# Editing an antibody Fv against a Frankiaceae GIY-YIG domain protein

The target is a GIY-YIG catalytic domain-containing protein from Frankiaceae. The site centered on a helix, flanked by strands and loops.

Target sequence: MADPEGAETLTEEVCRVLRAAPVPAASLVGPQALSVPGGPGLYAWWATPGVLPGVPAAAHPSMSLGLLYVGIAGTSLRQRIVRQHLAANTGSSTFRFTLASHLLAEGGLTPFRKGGKVLLPPAQLAWLRHWQVSYLHVSWVARPDPAEVEAAVIAAMEPPLNGDDNANHPYRQRLRELRAAFRLRADGGGAIGTTP

Starting Fv: VH: EVQLVQSGAEVKKPGSSVKVSCKASGGNFSDYEYSWVRQAPGQGLEWMGGYFPDGDIINYAQKFQGRVTITADESTSTAYMELSSLRSEDTAVYYCARWAYDDDYSEDPDDLIKDYWGQGTLVTVSS VL: DIQMTQSPSSLSASVGDRVTITCRASQSGPYIYNWYQQKPGKAPKLLIYDASNLQSGVPSRFSGSGSGTDFTLTISSLQPEDFATYYCQQMGPNFWTFGQGTKLEIK

Backbone model:
């Protein structure tokens, strides 16, 4: 954060706005989804403590939340947050793929491969959405050129679930292991999840 | 337009097996989850198991594990439930149900999930 | 092993009454809880998805609420066509569990 008497950089401004007022994911179900802007920008996902054990989520400065993920929407924040990251199958949402990888045992998840994508069956997508609505918050900042600041914001905020976009994060190896195990399960390896 | 049509009523002896069919129309058969639910006379609903064809994923309720077999024939869009070693307590109406995920649910959350039910199949096990 | 317990098991009421049916899950978790209506000789019909979301075509006199382990179905002004059996259901990622049902009868 810049000195209150000094100029704030663009990166510092974006980080401050992303931290200012994360809203419950539950508030984005139904007509309130329209409160998310339809234009480009950046967003962050936050979790209540303890729901993802072992993930080194940086603490929010004033709310009981931990930072999980930072991303951009080149076209529409609403489409990216509400459609892709709360509803789309794991083949169309890296964030939901990553969450499912961490929740494999808790949800009894049984991913499968179709058309080169790793997917969840419908009931498990509904379960994952309900989990997200129950435990996650989201924040955003509308901007016309989010890609120009993305790398600097990720470096400053150090979200643990960003994978390749945050290559020096100490959680990266564990994240890759969980994602690989999720893909392996879909290919019939580690088939323990094929029966409840 | 969406219909689940089940096979007709059956009368069975204890120790035998029954196989109930559920023919689905509307939509791509393999995209949906199919559940089997039974209801004994004057009793509540009891989930027996479910099947998701695209993932070839089968789950059975613990109570029926070992006696129930759920299968499907994708070429005829038909789901099957077979219950073996029948007892008088297995006298019930057996329902199939289809659970569908609405593609447009982000804009109308009241219709996120749709359920469709067959008409039910009465199986009577005489003791 | 999840148990769903409904109260009451049966209820007599008059047209116009406000009726409340409760459901308790034996364990908490991020599960989806639904309400179904079943009339004699018919298959069940989903009324409420995920505690409080009314399905299309269900009259607005029906409402659902609750969280954690305690869930409620309310009919604000009972109509003749509402006499039926009502079931709560926990919908898990791999299994369903129904409550034992509440039979709602005309007084």
């Amino acid at each position: 954060m810049a000195d209150p008497e000094g100029a704030e950089t663009l990166t510092e401004e974006v980080c401050r706005v992303l931290r200012a007022a994360p809203v419950p994911a539950a508030s984005l179900v139904g007509p309130q989804a329209l409160s998310v802007p339809g234009g480009p920008g950046l967003y962050a996902w936050w979790a209540t403590p303890g729901v993802l054990p072992g993930v080194p989520a940086a603490a929010h400065p004033s709310m009981s939340l931990g930072l999980l993920y930072v991303g951009i929407a080149g076209t529409s924040l609403r489409q990216r947050i509400v459609r892709q990251h709360l509803a789309a199958n794991t083949g169309s949402s890296t964030f939901r793929f990553t969450l499912a990888s961490h929740l494999l045992a808790e949800g009894g998840l049984t991913p499968f491969r179709k058309g080169g994508k790793v997917l969840l069956p419908p009931a498990q997508l509904a379960w994952l959405r309900h989990w997200q609505v129950s435990y996650l918050h989201v924040s955003w900042v509308a901007r016309p050129d989010p890609a120009e600041v993305e790398a600097a914001v990720i470096a400053a905020m150090e979200p643990p679930l960003n994978g390749d976009d945050n290559a020096n994060h100490p959680y990266r190896q564990r994240l890759r292991e969980l994602r690989a195990a999720f893909r392996l399960r879909a290919d019939g390896g580690g088939a323990i999840g094929t029966t409840p | 337009e969406v219909q689940l049509v089940q096979s007709g009523a059956e009368v069975k002896k204890p120790g035998s097996s029954v196989k109930v069919s559920c023919k689905a129309s509307g939509g791509n058969f393999s995209d949906y989850e199919y559940s089997w639910v039974r209801q004994a006379p004057g009793q509540g609903l009891e989930w027996m198991g479910g099947y998701f064809p695209d993932g070839d994923i089968i789950n059975y309720a613990q109570k029926f594990q070992g006696r129930v077999t759920i299968t499907a024939d994708e070429s005829t869009s038909t789901a099957y439930m077979e219950l073996s070693s029948l007892r008088s307590e297995d006298t019930a109406v057996y329902y199939c149900a289809r659970w569908a995920y609405d593609d447009d649910y982000s804009e109308d959350p009241d219709d996120l999930i749709k359920d469709y039910w067959g008409q039910g199949t009465l199986v009577t096990v005489s003791s | 092993d999840i148990q769903m317990t409904q109260s009451p098991s049966s209820l007599s009421a008059s047209v116009g009454d406000r009726v409340t049916i409760t459901c308790r899950a034996s364990q908490s978790g991020p599960y989806i809880y639904n309400w179904y209506q079943q009339k004699p000789g018919k298959a069940p019909k989903l009324l409420i998805y995920d505690a409080s979301n009314l399905q299309s075509g269900v009259p607005s006199r029906f409402s659902g609420s609750g969280s954690g382990t305690d869930f409620t179905l309310t009919i604000s002004s009972l109509q003749p066509e509402d006499f039926a059996t009502y079931y709560c259901q926990q919908m898990g990622p791999n299994f369903w569990t129904f409550g034992q049902g509440t039979k709602l009868e005309i007084k």

Every structure and binding call here came from computation rather than experiment. HC and LC mark the antibody's heavy and light chains, each numbered sequentially, and residues without a chain label belong to the target. The parent sequence means the best design at that point, beginning with the starting Fv.

## Step 1: LC I32T + LC P93M

For LC I32T + LC P93M, predicted binding was much weaker than the parent's. LC I32 in CDR-L1 had rested against A126 and H130 on the helix, while LC P93 in CDR-L3 had met G107, Q124 and W127. No reliable pose emerged for the variant. Threonine offers less nonpolar surface and methionine lacks proline's rigidity, so either could have loosened the fit.

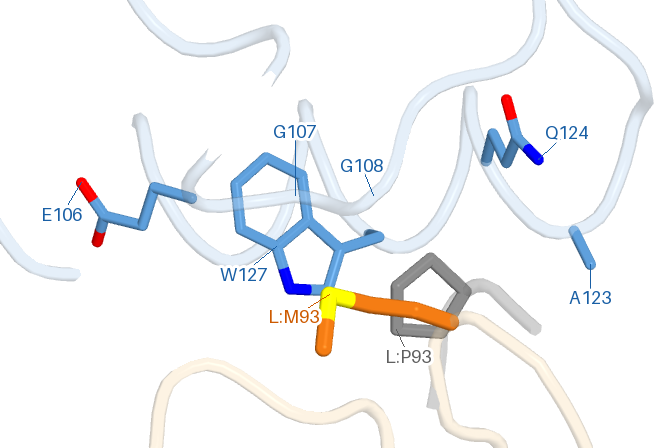
LC P93M near target G107, Q124 and W127, with the old side chain gray, the new one orange and the target's residues blue. Here and below, any dashes link polar atoms that lie close in one sampled model; the text goes by what most predictions agree on, which may be fewer bonds.

## Step 2: HC F52P + HC D103V + LC P93D

The HC F52P + HC D103V + LC P93D variant looked like a far worse binder in the model, which could not place it confidently. HC F52 in CDR-H2 had covered F112, P121 and P122, whereas HC D103 had no stable partner. Removing that aromatic ring or putting a charge beside W127 could each have been costly.

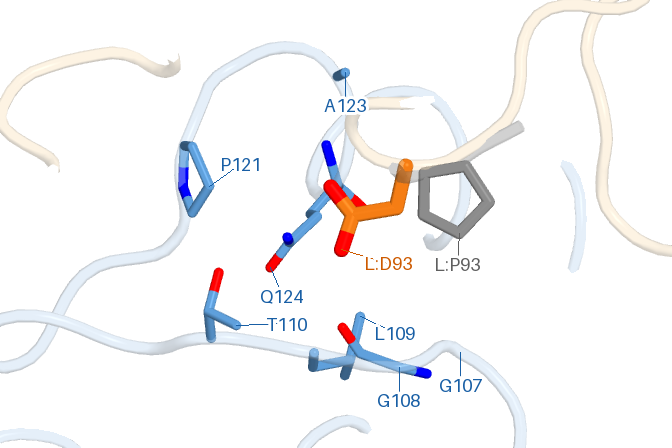
LC P93D near target G107, A123 and Q124, with the variant laid onto the earlier pose.

## Step 3: HC I57S + HC N59D

With HC I57S + HC N59D, predicted recognition of the target was far poorer, and no convincing pose remained. HC I57 had leaned on T110 and P121, while its CDR-H2 neighbor HC N59 made no consistent contact. Serine probably left that patch uncovered, though the added charge may also have mattered.

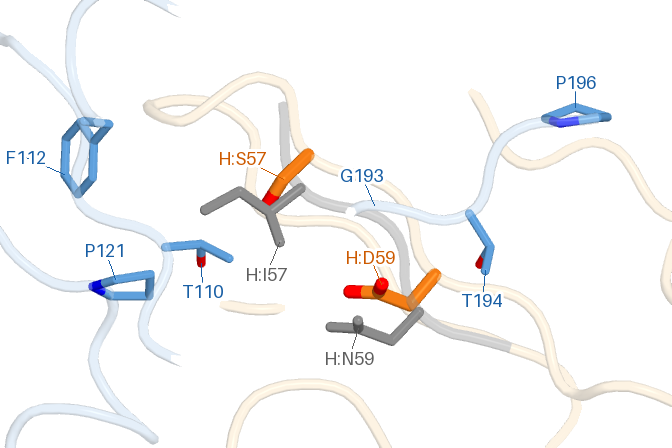
HC I57S + HC N59D near target T110, F112 and P121.

## Step 4: HC E33Y + HC D54E

Owing to HC E33Y + HC D54E, the modelled complex weakened sharply and lost any dependable pose. HC E33 in CDR-H1 had sat against P122 and A123, hydrogen bonding to the A123 backbone. HC D54 in CDR-H2 had touched F112 and formed a salt bridge with K114. Glutamate preserved the charge with a longer reach, while tyrosine may have been a poor substitute for a carboxylate at the start of the helix.

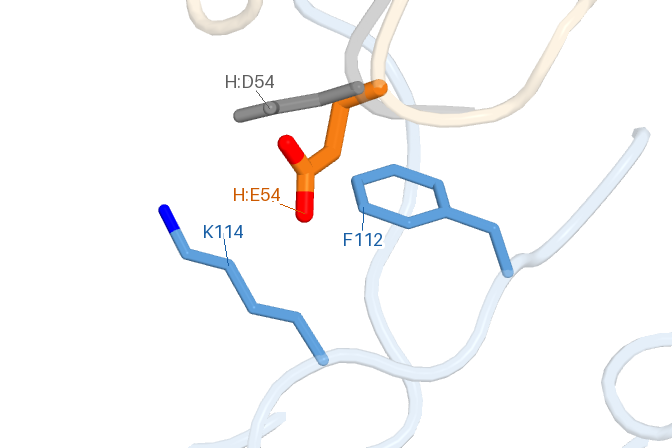
HC D54E beside target F112 and K114.

## Step 5: HC D54L + HC W99F

For HC D54L + HC W99F, predicted binding improved. HC L54 gave up the salt bridge but still lay against F112 and K114, where leucine plausibly suited the aromatic ring and lysine's hydrocarbon stem. HC 99 in CDR-H3 had no stable contact before or after, though a smaller ring might have reshaped the loop, and HC Y105 picked up V82. Both edits entered the parent sequence.

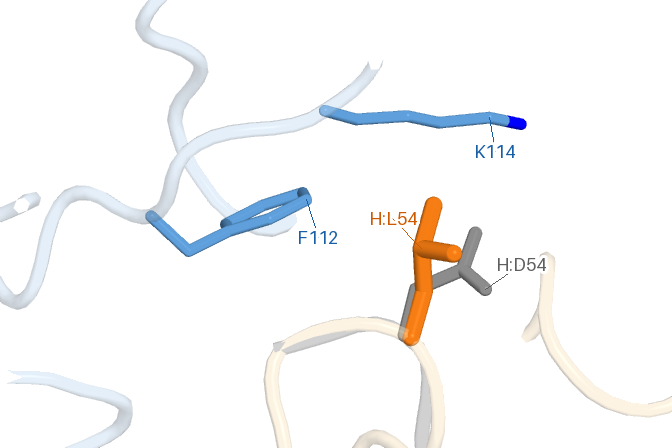
HC D54L beside target F112 and K114.

## Step 6: HC F52Y + LC Y49F

The HC F52Y + LC Y49F variant looked like neither a better nor a worse binder in the model. HC Y52 covered F112, P121 and P122 just as phenylalanine had, suggesting that the ring did the work. Framework residue LC 49 lost a marginal contact with A126, and LC F95 left P196. Neither edit was carried forward.

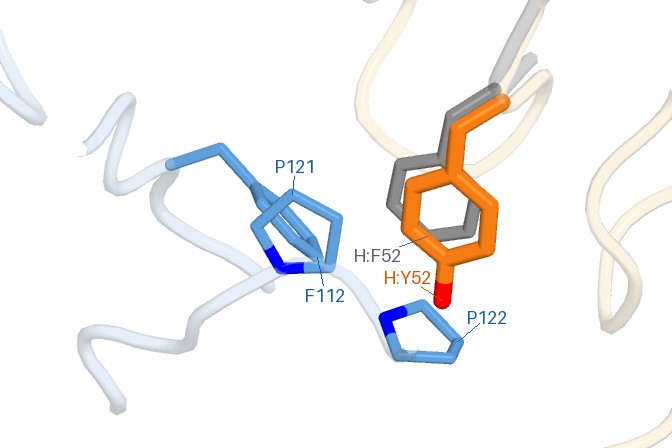
HC F52Y against target F112, P121 and P122.

## Step 7: HC D31F + HC Y101F + LC W96R

With HC D31F + HC Y101F + LC W96R, predicted recognition improved. In CDR-H3, HC F101 kept P122 and A126 and added A123, a nonpolar surface that seemed to suit a ring without a hydroxyl. HC 31 in CDR-H1 traded its K114 salt bridge for a graze of P122, and LC 96 in CDR-L3 still had no stable partner.

The pose shifted: HC D102 formed a salt bridge with R129, HC D103 reached P122, and HC E33 lost P122 and A123. No single edit could be credited, and all three joined the parent sequence.

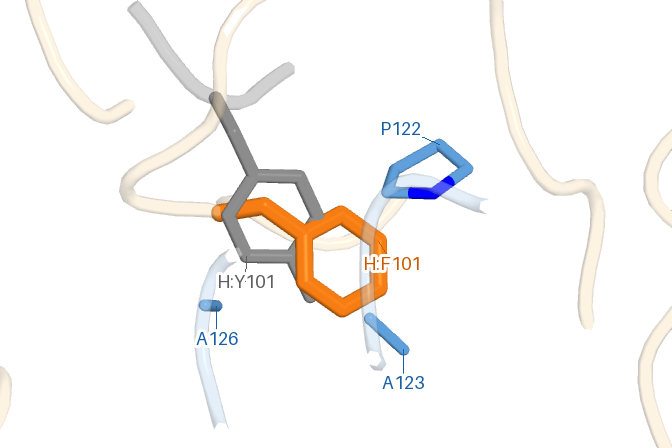
HC Y101F near target P122, A123 and A126, with the old binder laid onto the new pose.

## Step 8: HC G55L + LC Y31R

Owing to HC G55L + LC Y31R, the modelled complex weakened greatly and had no trustworthy pose. HC G55 had only brushed F112, but leucine could have crowded the spot or strained the CDR-H2 turn. LC Y31 had rested on W127 and made a backbone hydrogen bond to H130, so arginine also removed an aromatic contact.

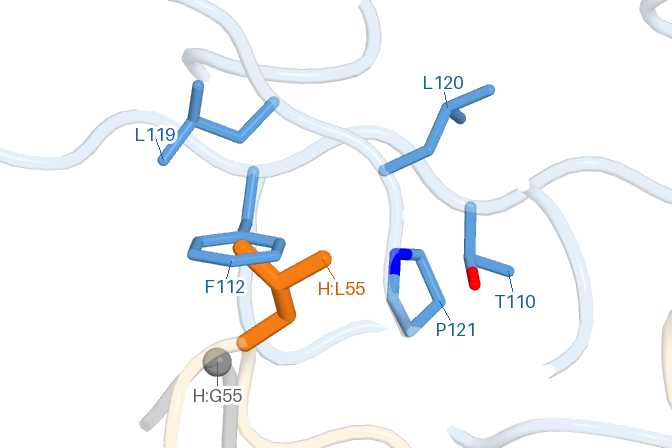
HC G55L near target T110, F112 and P121, with the variant laid onto the earlier pose.

## Step 9: HC L54V + HC I57M + LC I32R

For HC L54V + HC I57M + LC I32R, predicted binding fell steeply, again without a reliable pose. HC L54 and HC I57 had both touched F112, and their replacements kept the nonpolar character but changed the shape. Arginine also put a long, charged side chain where LC I32 had met A126 and H130. Either disturbance might have been enough.

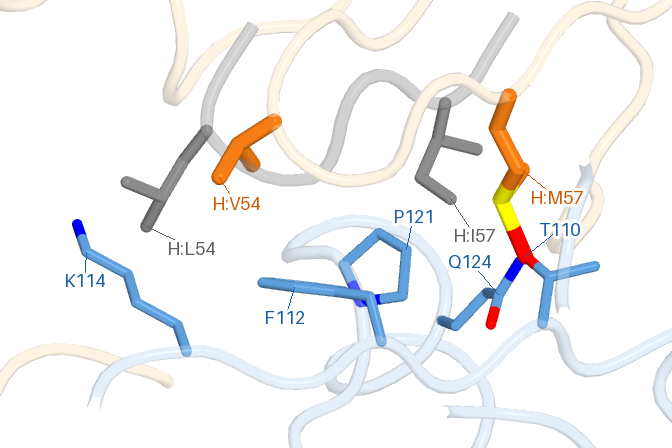
HC L54V + HC I57M near target F112, K114 and P121.

## Step 10: HC L54P + LC Y31R + LC N94R

The HC L54P + LC Y31R + LC N94R variant looked like a worse binder in the model. HC P54 held F112 but lost K114. LC R31 lost W127 and the backbone hydrogen bond, only skimming H130. In CDR-L3, LC R94 stayed against G108 but exchanged its hydrogen bond there for one to T194. CDR-H3 also lost contacts with A88, N89 and R129.

Since LC Y31R allowed a pose here, HC G55L became the likelier suspect in step 8.

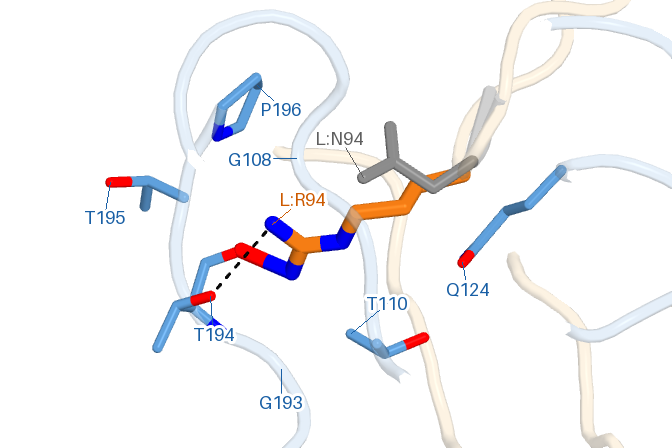
LC N94R near target G108, Q124 and T194.

## Step 11: HC F31D + HC E107A

With HC F31D + HC E107A, predicted recognition improved. The restored HC D31 only grazed K114 and P122, and HC 107 in CDR-H3 had no stable contact in either form, so the edited residues' contacts did not explain the gain. The pose shifted again: HC E33 recovered P122, A123 and its hydrogen bond, while HC D102 lost R129 and HC F101 lost A123. Both edits were kept, casting doubt on HC D31F's contribution in step 7.

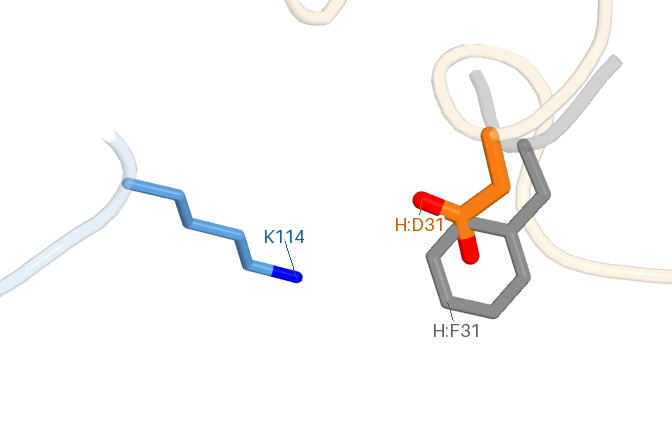
HC F31D beside target K114.

## Step 12: HC E33Y + LC I32W + LC R96K

Owing to HC E33Y + LC I32W + LC R96K, the modelled complex weakened. HC Y33 lost A123 and the hydrogen bond, retaining only a faint contact with P122. LC W32 kept A126 and H130 and added a hydrogen bond to the A126 backbone, while LC K96 lost arginine's slight touch on A123. Elsewhere, HC F99 left A123 and HC Y105 lost its bond to R83. HC E33Y, shared with step 4, was a plausible cause.

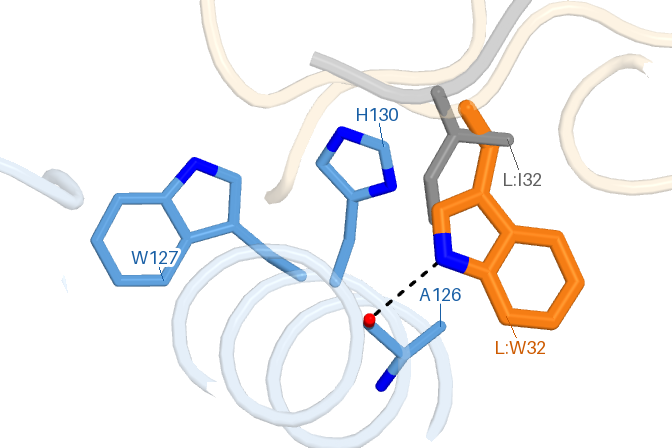
LC I32W against target A126, W127 and H130.

## Step 13: HC Y105Q + LC P93Q

For HC Y105Q + LC P93Q, predicted binding weakened. In CDR-H3, HC Q105 kept the backbone hydrogen bond to R83 but lost tyrosine's packing there. LC Q93 stayed on Q124 and bonded to the G107 backbone, but left W127. CDR-L1 lost its backbone bonds to W127 and H130, and a regained salt bridge from HC D31 to K114 did not compensate. Proline may have helped seat both light-chain loops.

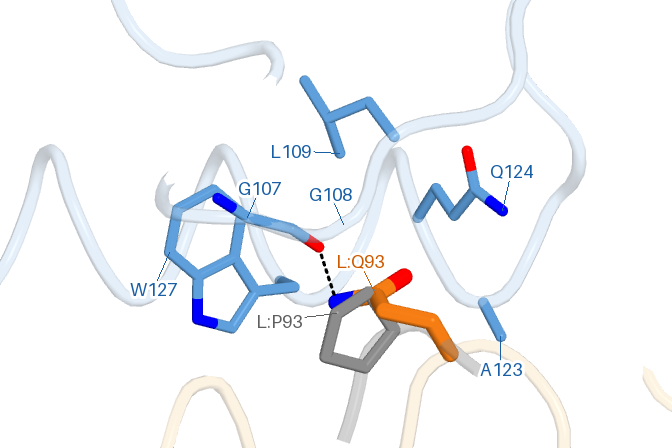
LC P93Q near target G107, Q124 and W127.

## Step 14: HC D103V + LC P30I

The HC D103V + LC P30I variant looked like a worse binder in the model. HC D103 had touched A88 and L125 and hydrogen bonded to N89; valine, unable to make that side-chain bond, met P122 instead. HC F101 lost A87, A126 and R129. In CDR-L1, LC I30 kept W131 and the backbone bond to W127, trading W127 packing for H130 and Y135. The disturbed CDR-H3 seemed the likelier cost.

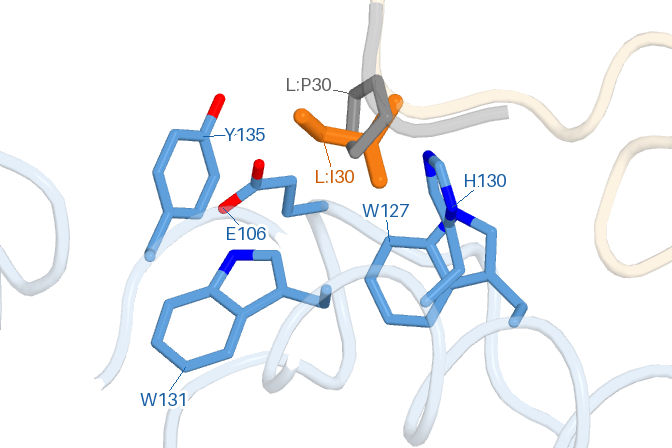
LC P30I near target W127, H130, W131 and Y135.

## What this target wants from a binder

The best design came from step 11 and carried HC D54L + HC W99F + HC Y101F + HC E107A + LC W96R. It had a confidently modelled interface and was predicted to bind far better than the starting Fv.

Final Fv: VH: EVQLVQSGAEVKKPGSSVKVSCKASGGNFSDYEYSWVRQAPGQGLEWMGGYFPLGDIINYAQKFQGRVTITADESTSTAYMELSSLRSEDTAVYYCARFAFDDDYSADPDDLIKDYWGQGTLVTVSS VL: DIQMTQSPSSLSASVGDRVTITCRASQSGPYIYNWYQQKPGKAPKLLIYDASNLQSGVPSRFSGSGSGTDFTLTISSLQPEDFATYYCQQMGPNFRTFGQGTKLEIK

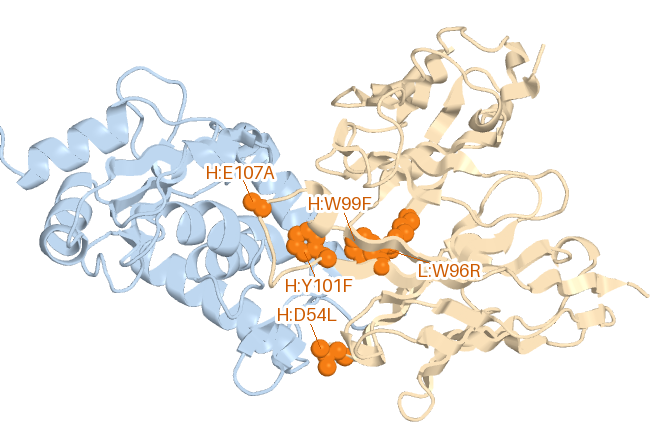
The final complex, with the target pale blue, the binder pale orange and side chains that differ from the start as orange spheres.

Because edits came in groups, preferences at single positions remain inferences. The predictions favored nonpolar coverage of F112, K114, P121 and P122, using an aromatic ring at HC 52, leucine at HC 54 and isoleucine at HC 57. They also favored phenylalanines at HC 99 and HC 101 against the helix. Polar contacts came from HC E33 to the A123 backbone and HC D103 to N89, with HC Y105 resting on R83.

On the light chain, the predictions favored prolines at LC 30 and LC 93 against W127, with LC Y31, LC I32 and LC D50 around H130 and LC N94 bonding to G108 and Q124.

The changes they disfavored were replacing those prolines, putting arginine at LC 31 or LC 32, adding bulk at HC 33 or HC 55, and shrinking the nonpolar CDR-H2 side chains. Salt bridges to K114 and R129 appeared dispensable, as each was lost in a step that improved predicted binding.